User: How does a nanobody grip a patch of strands and loops where greasy side chains lie among charged ones? The target is an Ig-like domain repeat protein from an unclassified Amycolatopsis, possibly just one domain of it.

Target: MLTTALLLGFSPAAIAASEGSLSVQPARGATGAQVEVRIVCPEEQPFHFRPLLPVESTALAVSGAVDPLRSTADLPATVRTVPPGRYSVSVRCEGRGGNGLIAYRTLTTTFTVVPKTTAPSTPPPKKPQVPRVPRGGVATGDGTFSAIR

Starting nanobody: DVQLVESGGGSVQAGGSLRLSCAASGKISSKYLLGWFRQAPGKEREGVAAGYFTPDLLYYADSVKGRFTVSLDNAENTVYLQMNSLKPEDTALYYCAAMEVRVVGPSVSFVVDYWGQGTQVTVSS

Computed backbone of the complex, before any changes:
């Protein structure tokens, strides 16, 4: 009872921001697409972490500037011309303690470059009645997705 | 039981570089940072740099920022200190340590559970 009331008094950032986060919205895009990179540095007293550019990625050209007084940033990015695939995205957060101590937190995420598509219609399934048999719990790495396209 | 063995100390001229190594024996709990302290003659022992084996979090003293780099190699159970642009005030006995972080108000302190024996670094003018 009292614990629930105390939890309602907590800021949502105290839980979600303790480790920080890095995200790309949308997390997938074709060459030339516009996406947004959101940086949320950890809120670990006493460090007052701030984003430290650059955002490192071979797949994203990130632009814009950070506000040195804020622990968060939303930065525009353009998907570079690279082969389709998964790419890492990383950024550092820098914080200063009250006792002459500096901390660095590295945040990482991934972004998927997809082929440019000319939105073709999906053909109807040609192989009805072949059940998907969930007998192996482990998918091997060949074609990591299930057989349905 | 953890034992820490430092190596790589020595003498260099100002502006030079040294690399310290600290090999840890035994299993090190994931709650520990490994890192480096130093003590110059007549001064108190002070933290220099530290991190976890999963190095998403590193700590440095402001006085060594940009000159020293701490790194950790989980496969070799070893922590390193790359010291560049050395100054005479970096002269000290350097200790490897395994420690926990404690935050008290605006202050961060390190609670050391294991110390190495130390390795001397001397930087001449």
């Amino acid at each position: 009872m009292l614990t629930t009331a105390l939890l309602l008094g907590f800021s949502p950032a105290a839980i979600a921001a303790s480790e920080g986060s890095l995200s790309v919205q949308p997390a997938r895009g074709a060459t030339g697409a516009q996406v947004e990179v959101r940086i949320v540095c950890p809120e670990e007293q006493p460090f007052h972490f701030r984003p430290l550019l650059p955002v490192e990625s071979t797949a994203l050209a990130v632009s814009g500037a950070v506000d040195p007084l804020r622990s968060t940033a939303d930065l525009p990015a353009t998907v570079r011309t690279v082969p389709p695939g998964r790419y890492s995205v990383s950024v550092r957060c820098e914080g200063r303690g009250g006792n002459g101590l500096i901390a660095y937190r590295t945040l990482t995420t991934t972004f998927t470059v997809v082929p440019k598509t000319t939105a073709p219609s999906t053909p109807p399934p040609k192989k009805p009645q072949v059940p998907r048999v969930p007998r192996g719990g482990v998918a091997t790495g060949d074609g990591t997705f299930s057989a349905i396209r | 039981d953890v034992q820490l063995v430092e190596s790589g100390g020595g003498s260099v001229q100002a502006g030079g570089s040294l690399r310290l190594s600290c090999a840890a024996s035994g299993k090190i709990s994931s709650k520990y940072l490994l890192g480096w302290f130093r003590q110059a003659p007549g001064k108190e022992r002070e933290g220099v740099a530290a991190g976890y084996f999963t190095p998403d979090l590193l700590y440095y003293a402001d006085s060594v920022k940009g000159r020293f780099t701490v790194s950790l190699d989980n496969a070799e159970n070893t922590v390193y200190l790359q010291m560049n642009s050395l100054k005479p005030e970096d002269t000290a006995l350097y200790y490897c340590a395994a420690m926990e972080v404690r935050v008290v108000g605006p202050s961060v302190s390190f609670v050391v559970d294991y110390w190495g024996q130390g390795t001397q670094v001397t930087v001449s003018s």

Advisor: In general, it must cover nonpolar surface without stranding polar groups away from water. Every structure and change in binding here is computed, not measured. The starting nanobody has no reliable pose, so its contacts are unknown. Each trial mutates the best design so far, the template. Numbering is sequential along each chain, not by antibody convention.

User: Is S107G, in the binder's CDR3, likely to gain or lose affinity?

Advisor: It is predicted to lose affinity. Glycine removes a hydroxyl and loosens the backbone, but neither version docks reliably, so no contact explains the loss.

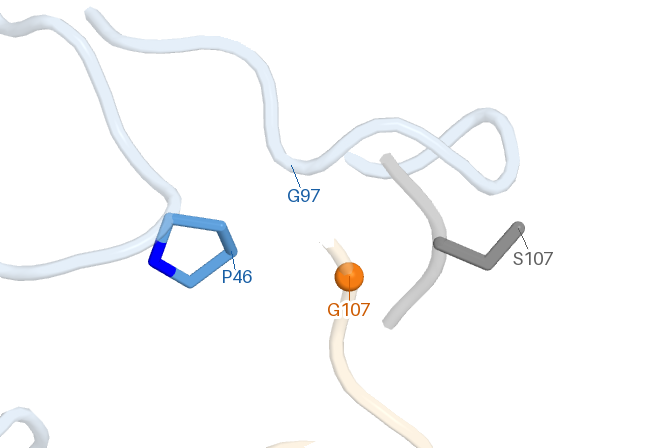
S107G near target P46 and G97, with the old residue gray, the new orange and the target's residues blue. In every panel, a dashed line is a polar contact in that particular model; the text goes by what most predictions agree on, which may be fewer bonds.

User: Is P106E, next door, predicted to improve on the template?

Advisor: No, it is a predicted step backward. A rigid ring gives way to a flexible acid, with the pose still unresolved.

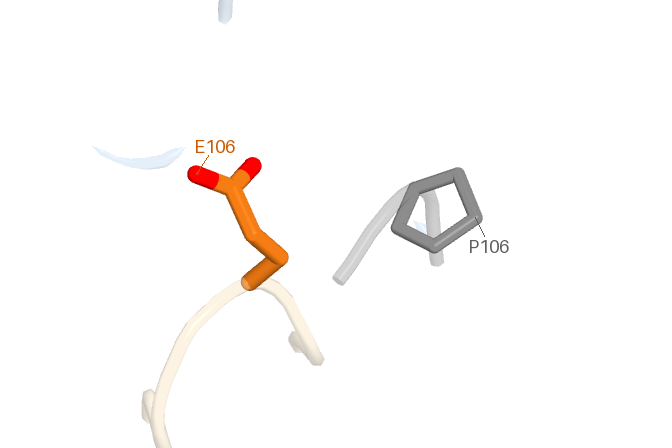
P106E, with no target residue close enough to draw.

User: Could Y59D, replacing a CDR2 aromatic ring with a short acid, boost binding?

Advisor: No, it is predicted to reduce binding. Without a trustworthy pose, the cause stays open.

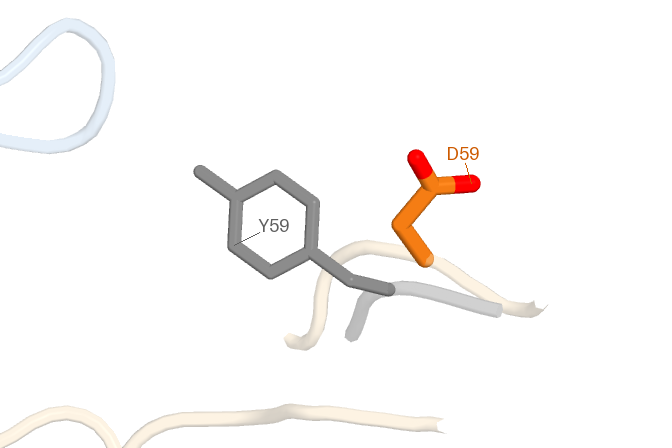
Y59D, with no target residue within drawing range.

User: Assess Y59W, which enlarges that ring.

Advisor: It is expected to lose affinity. Tryptophan's extra surface produces no dependable placement.

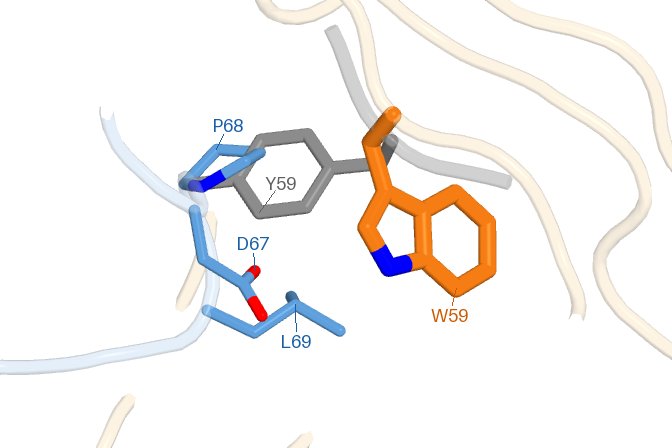
Y59W with target D67, P68 and L69.

User: Is Y59S, a hydroxyl without the ring, an expected improvement?

Advisor: No, an expected setback, again with uncertain contacts. The starting sequence remains the template.

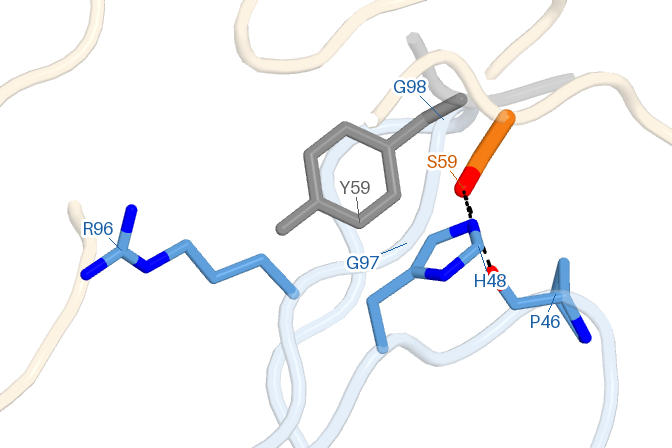
Y59S with target P46, H48 and R96.

User: Could Y59F, the ring without the hydroxyl, strengthen binding?

Advisor: Yes, it is predicted to, and Y59F enters the template. A credible pose appears, with binder F59 against target F47, L101 and A103. This nonpolar patch plausibly suits a phenyl ring but cannot repay the cost of stripping water from tyrosine's hydroxyl.

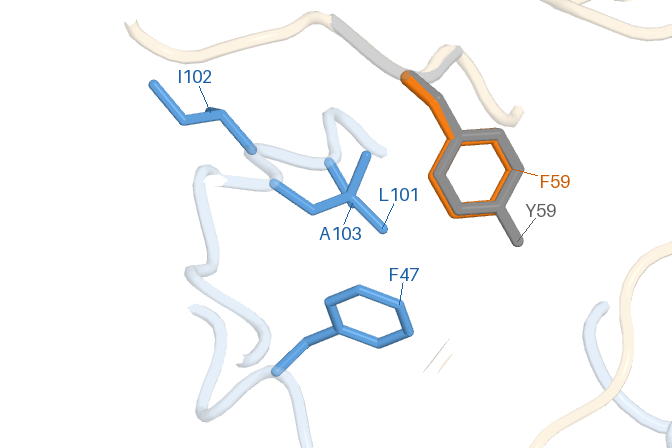
Y59F with target F47, L101, I102 and A103.

User: CDR3's V101 only grazes target F10. Is V101W likely to gain or lose affinity?

Advisor: It is expected to gain a great deal, and it is carried forward. Binder W101 lies against target F47. The pose shifts, separating binder Y52 from target P12 and binder V103 from target F10. The broad indole may cover more of the patch that binder F59 already uses.

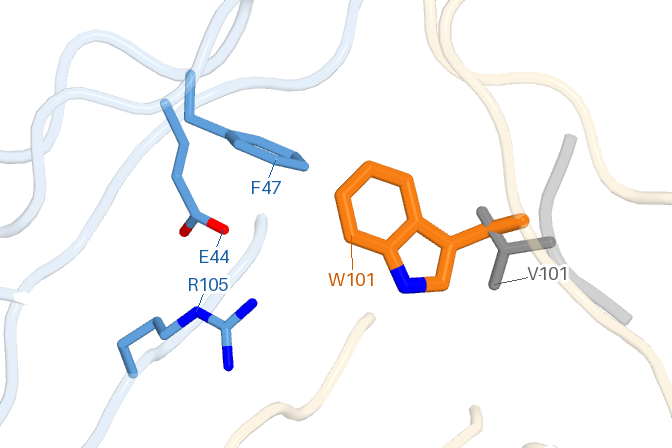
V101W with target E44, F47 and R105.

User: Binder F59 touches target F47, L101 and A103. Is F59V a predicted improvement?

Advisor: No, a large predicted step backward. Valine keeps only target L101. As the pose moves, binder V108 loses its packing and backbone hydrogen bond with target G97, bonding instead to target N99. Valine seems too short to span the patch.

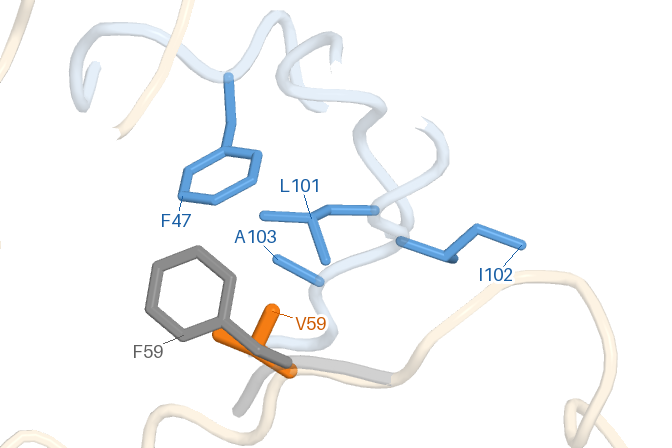
F59V with target F47, L101 and A103.

User: Could F59Y, restoring the hydroxyl at that patch, help now that binder W101 is present?

Advisor: No, predicted binding weakens sharply, and the pose becomes unreliable. Only a hydroxyl differs, which supports the idea that this spot disfavors a polar group or the extra length.

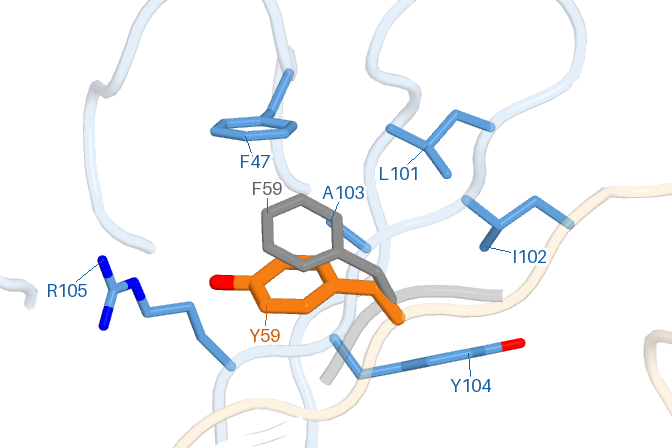
F59Y overlaid on the template's pose, with target F47, L101 and A103.

User: CDR3's V108 contacts target P46, F47, G97 and L101, and shares a backbone hydrogen bond with that glycine. Assess V108A.

Advisor: It is predicted to lose much affinity. Alanine retains only target P46, which in the shifted pose gains binder W101 and loses binder V103. Valine's two extra methyl groups probably fill the space between the target's loop and strand.

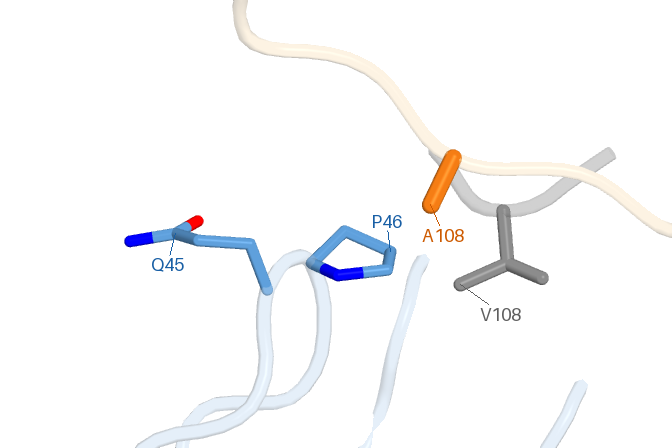
V108A with target Q45 and P46.

User: CDR3's F110 rests on target L101. Is F110S predicted to beat the template?

Advisor: No, it is predicted to fall far behind, with no dependable pose. Small, polar serine presumably cannot cover the leucine as a ring does.

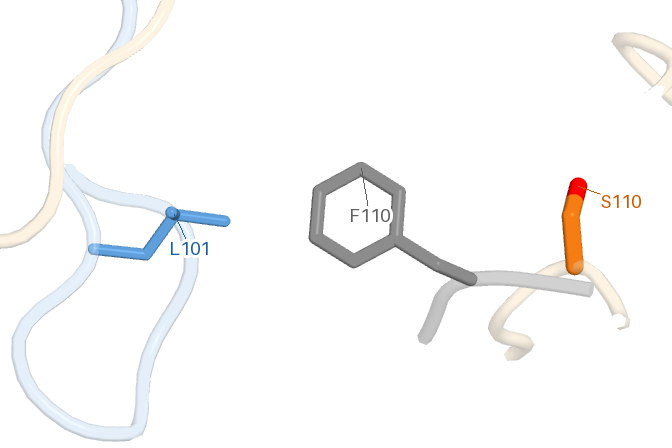
F110S overlaid on the template's pose, beside target L101.

User: Could F110V, keeping that leucine's partner nonpolar, boost binding?

Advisor: No, it is expected to reduce binding greatly, and placement is again uncertain. Greasiness alone appears insufficient without the ring's reach or flat face.

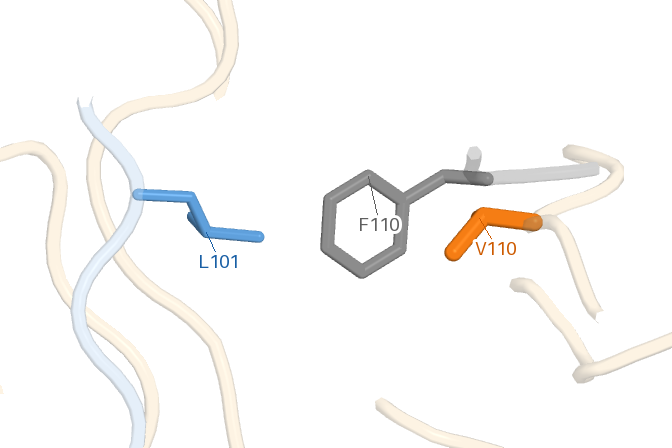
F110V overlaid on the template's pose, beside target L101.

User: Back at binder F59, against target F47, L101 and A103, is F59I likely to gain or lose affinity?

Advisor: The computed loss is heavy. Like valine, isoleucine reaches only target L101, and binder V108 again trades target G97 for a hydrogen bond to N99. A new backbone bond between binder P106 and target G98 does not compensate. A branched chain seems a poor substitute for the flat ring.

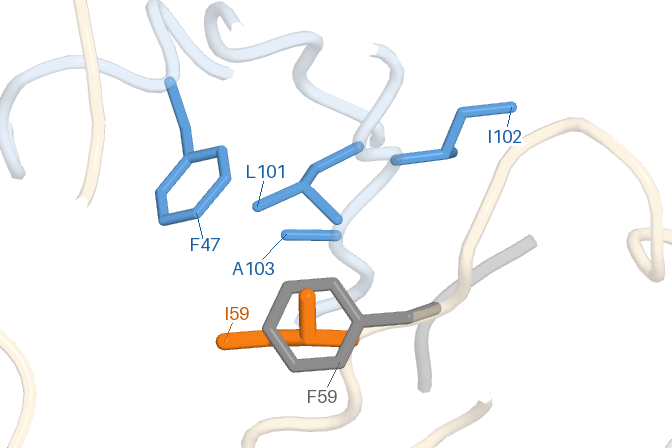
F59I with target F47, L101 and A103.

User: Is F110Y, adding a hydroxyl to the CDR3 ring on target L101, an expected improvement?

Advisor: No, a large expected setback, leaving no reliable pose. Together with serine and valine, this suggests the position needs both phenylalanine's shape and its nonpolar tip.

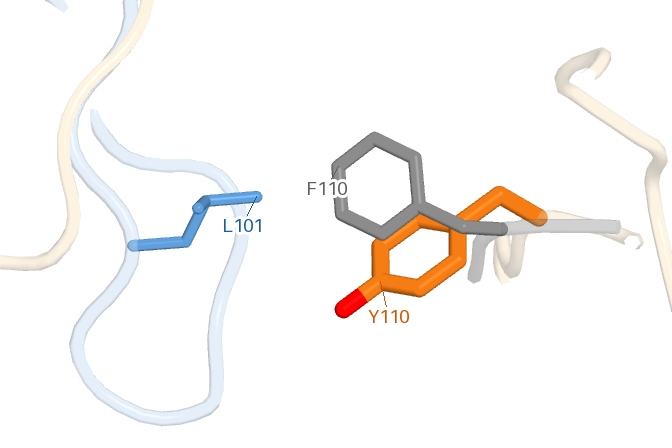
F110Y overlaid on the template's pose, beside target L101.

User: CDR2's D56 hydrogen-bonds to target T106, backbone to backbone. Could D56W tighten binding?

Advisor: No, it is predicted to weaken binding greatly. Tryptophan leans on target R105, and the backbone bond is gone. Its bulk may disturb the backbone pairing, and an acid probably suits the positive arginine better.

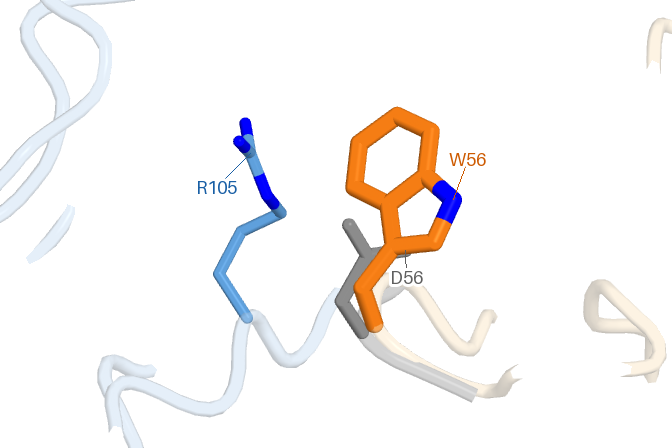
D56W beside target R105.

User: CDR2's L57 lies against target R105. Assess L57I.

Advisor: It is expected to gain affinity, and it joins the template. Isoleucine keeps target R105 and adds F47 and A103, while the pose shifts and binder V108 stops packing against target G97. Moving the branch nearer the backbone seems to fit the same atoms more snugly into the nonpolar patch.

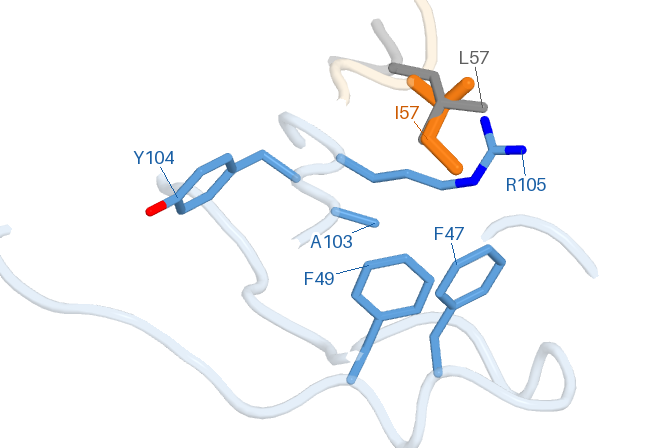
L57I with target F47, F49, A103 and R105.

User: With binder I57 now touching target F47, A103 and R105, is I57Q a predicted improvement?

Advisor: No, a major predicted step backward, without a settled pose. Glutamine's amide is probably ill suited to burial against phenylalanine and alanine.

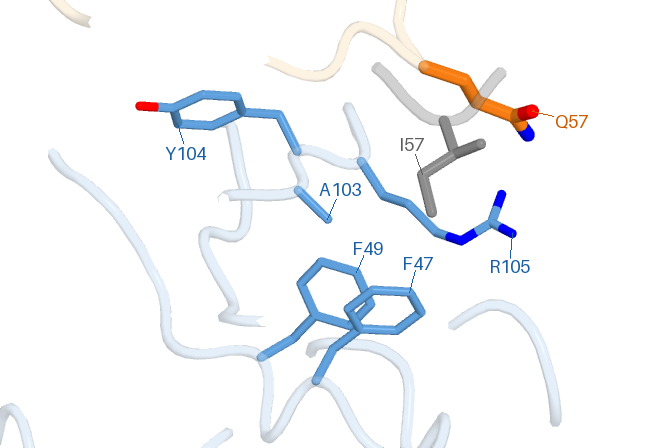
I57Q overlaid on the template's pose, with target F47, A103 and R105.

User: Binder P106 only brushes target P46 and G97. Could P106N boost binding?

Advisor: No, predicted binding stays about level, so the template keeps proline. Asparagine skims those residues plus target G98. The pose shifts, with binder V108 regaining target G97 but losing P46. Such light contact at position 106, and a roughly even trade nearby, may explain the tie.

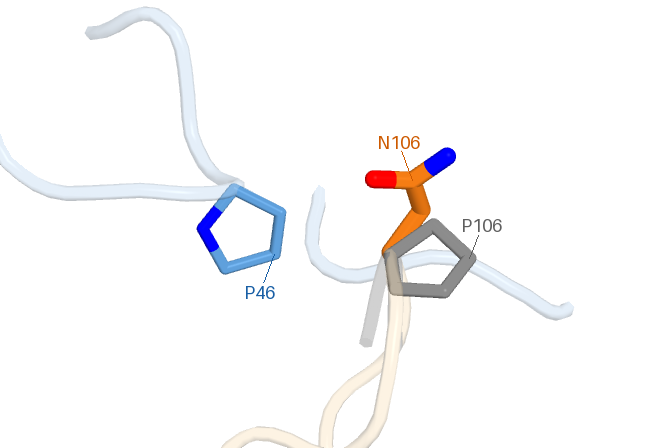
P106N beside target P46.

User: Which design comes out best overall?

Advisor: The one carrying Y59F, V101W and L57I, which has a confidently modelled interface and is predicted to bind far better than the start.

Its sequence: DVQLVESGGGSVQAGGSLRLSCAASGKISSKYLLGWFRQAPGKEREGVAAGYFTPDILFYADSVKGRFTVSLDNAENTVYLQMNSLKPEDTALYYCAAMEWRVVGPSVSFVVDYWGQGTQVTVSS

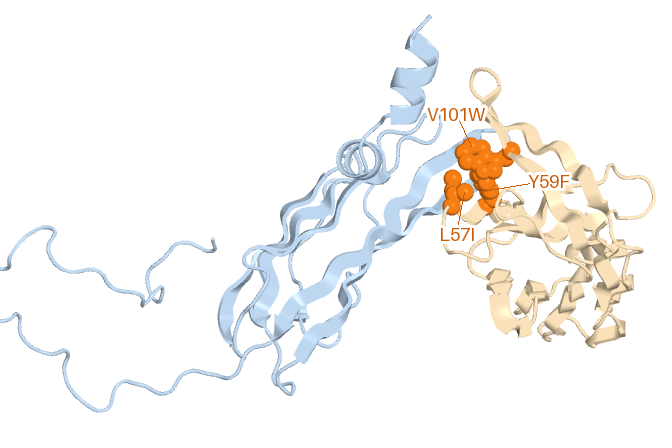
The whole final complex, with the target pale blue, the binder pale orange and the side chains from L57I, Y59F and V101W as orange spheres.

User: What does this target want from a binder?

Advisor: The predictions favor closely fitted nonpolar side chains over target F47, L101 and A103. CDR2 supplies isoleucine at 57 and phenylalanine at 59. CDR3 supplies a broad tryptophan at 101, branched valine at 108 and another phenylalanine at 110, with its V103 and V108 covering target P46.

Polar contacts border that core. Binder L58, Y60 and D62 pair their backbones with target Y104, I102 and G100, respectively, while binder D56, D62 and K65 form salt bridges with target R105, R96 and E94. Of these binder positions only 56 is tested, and there the small acid is favored over tryptophan.

The predictions argue against a polar amide at binder position 57, trimming 108 to alanine, and hydroxyls or branched aliphatic substitutes at 59 and 110. At this site, shape appears to matter along with greasiness.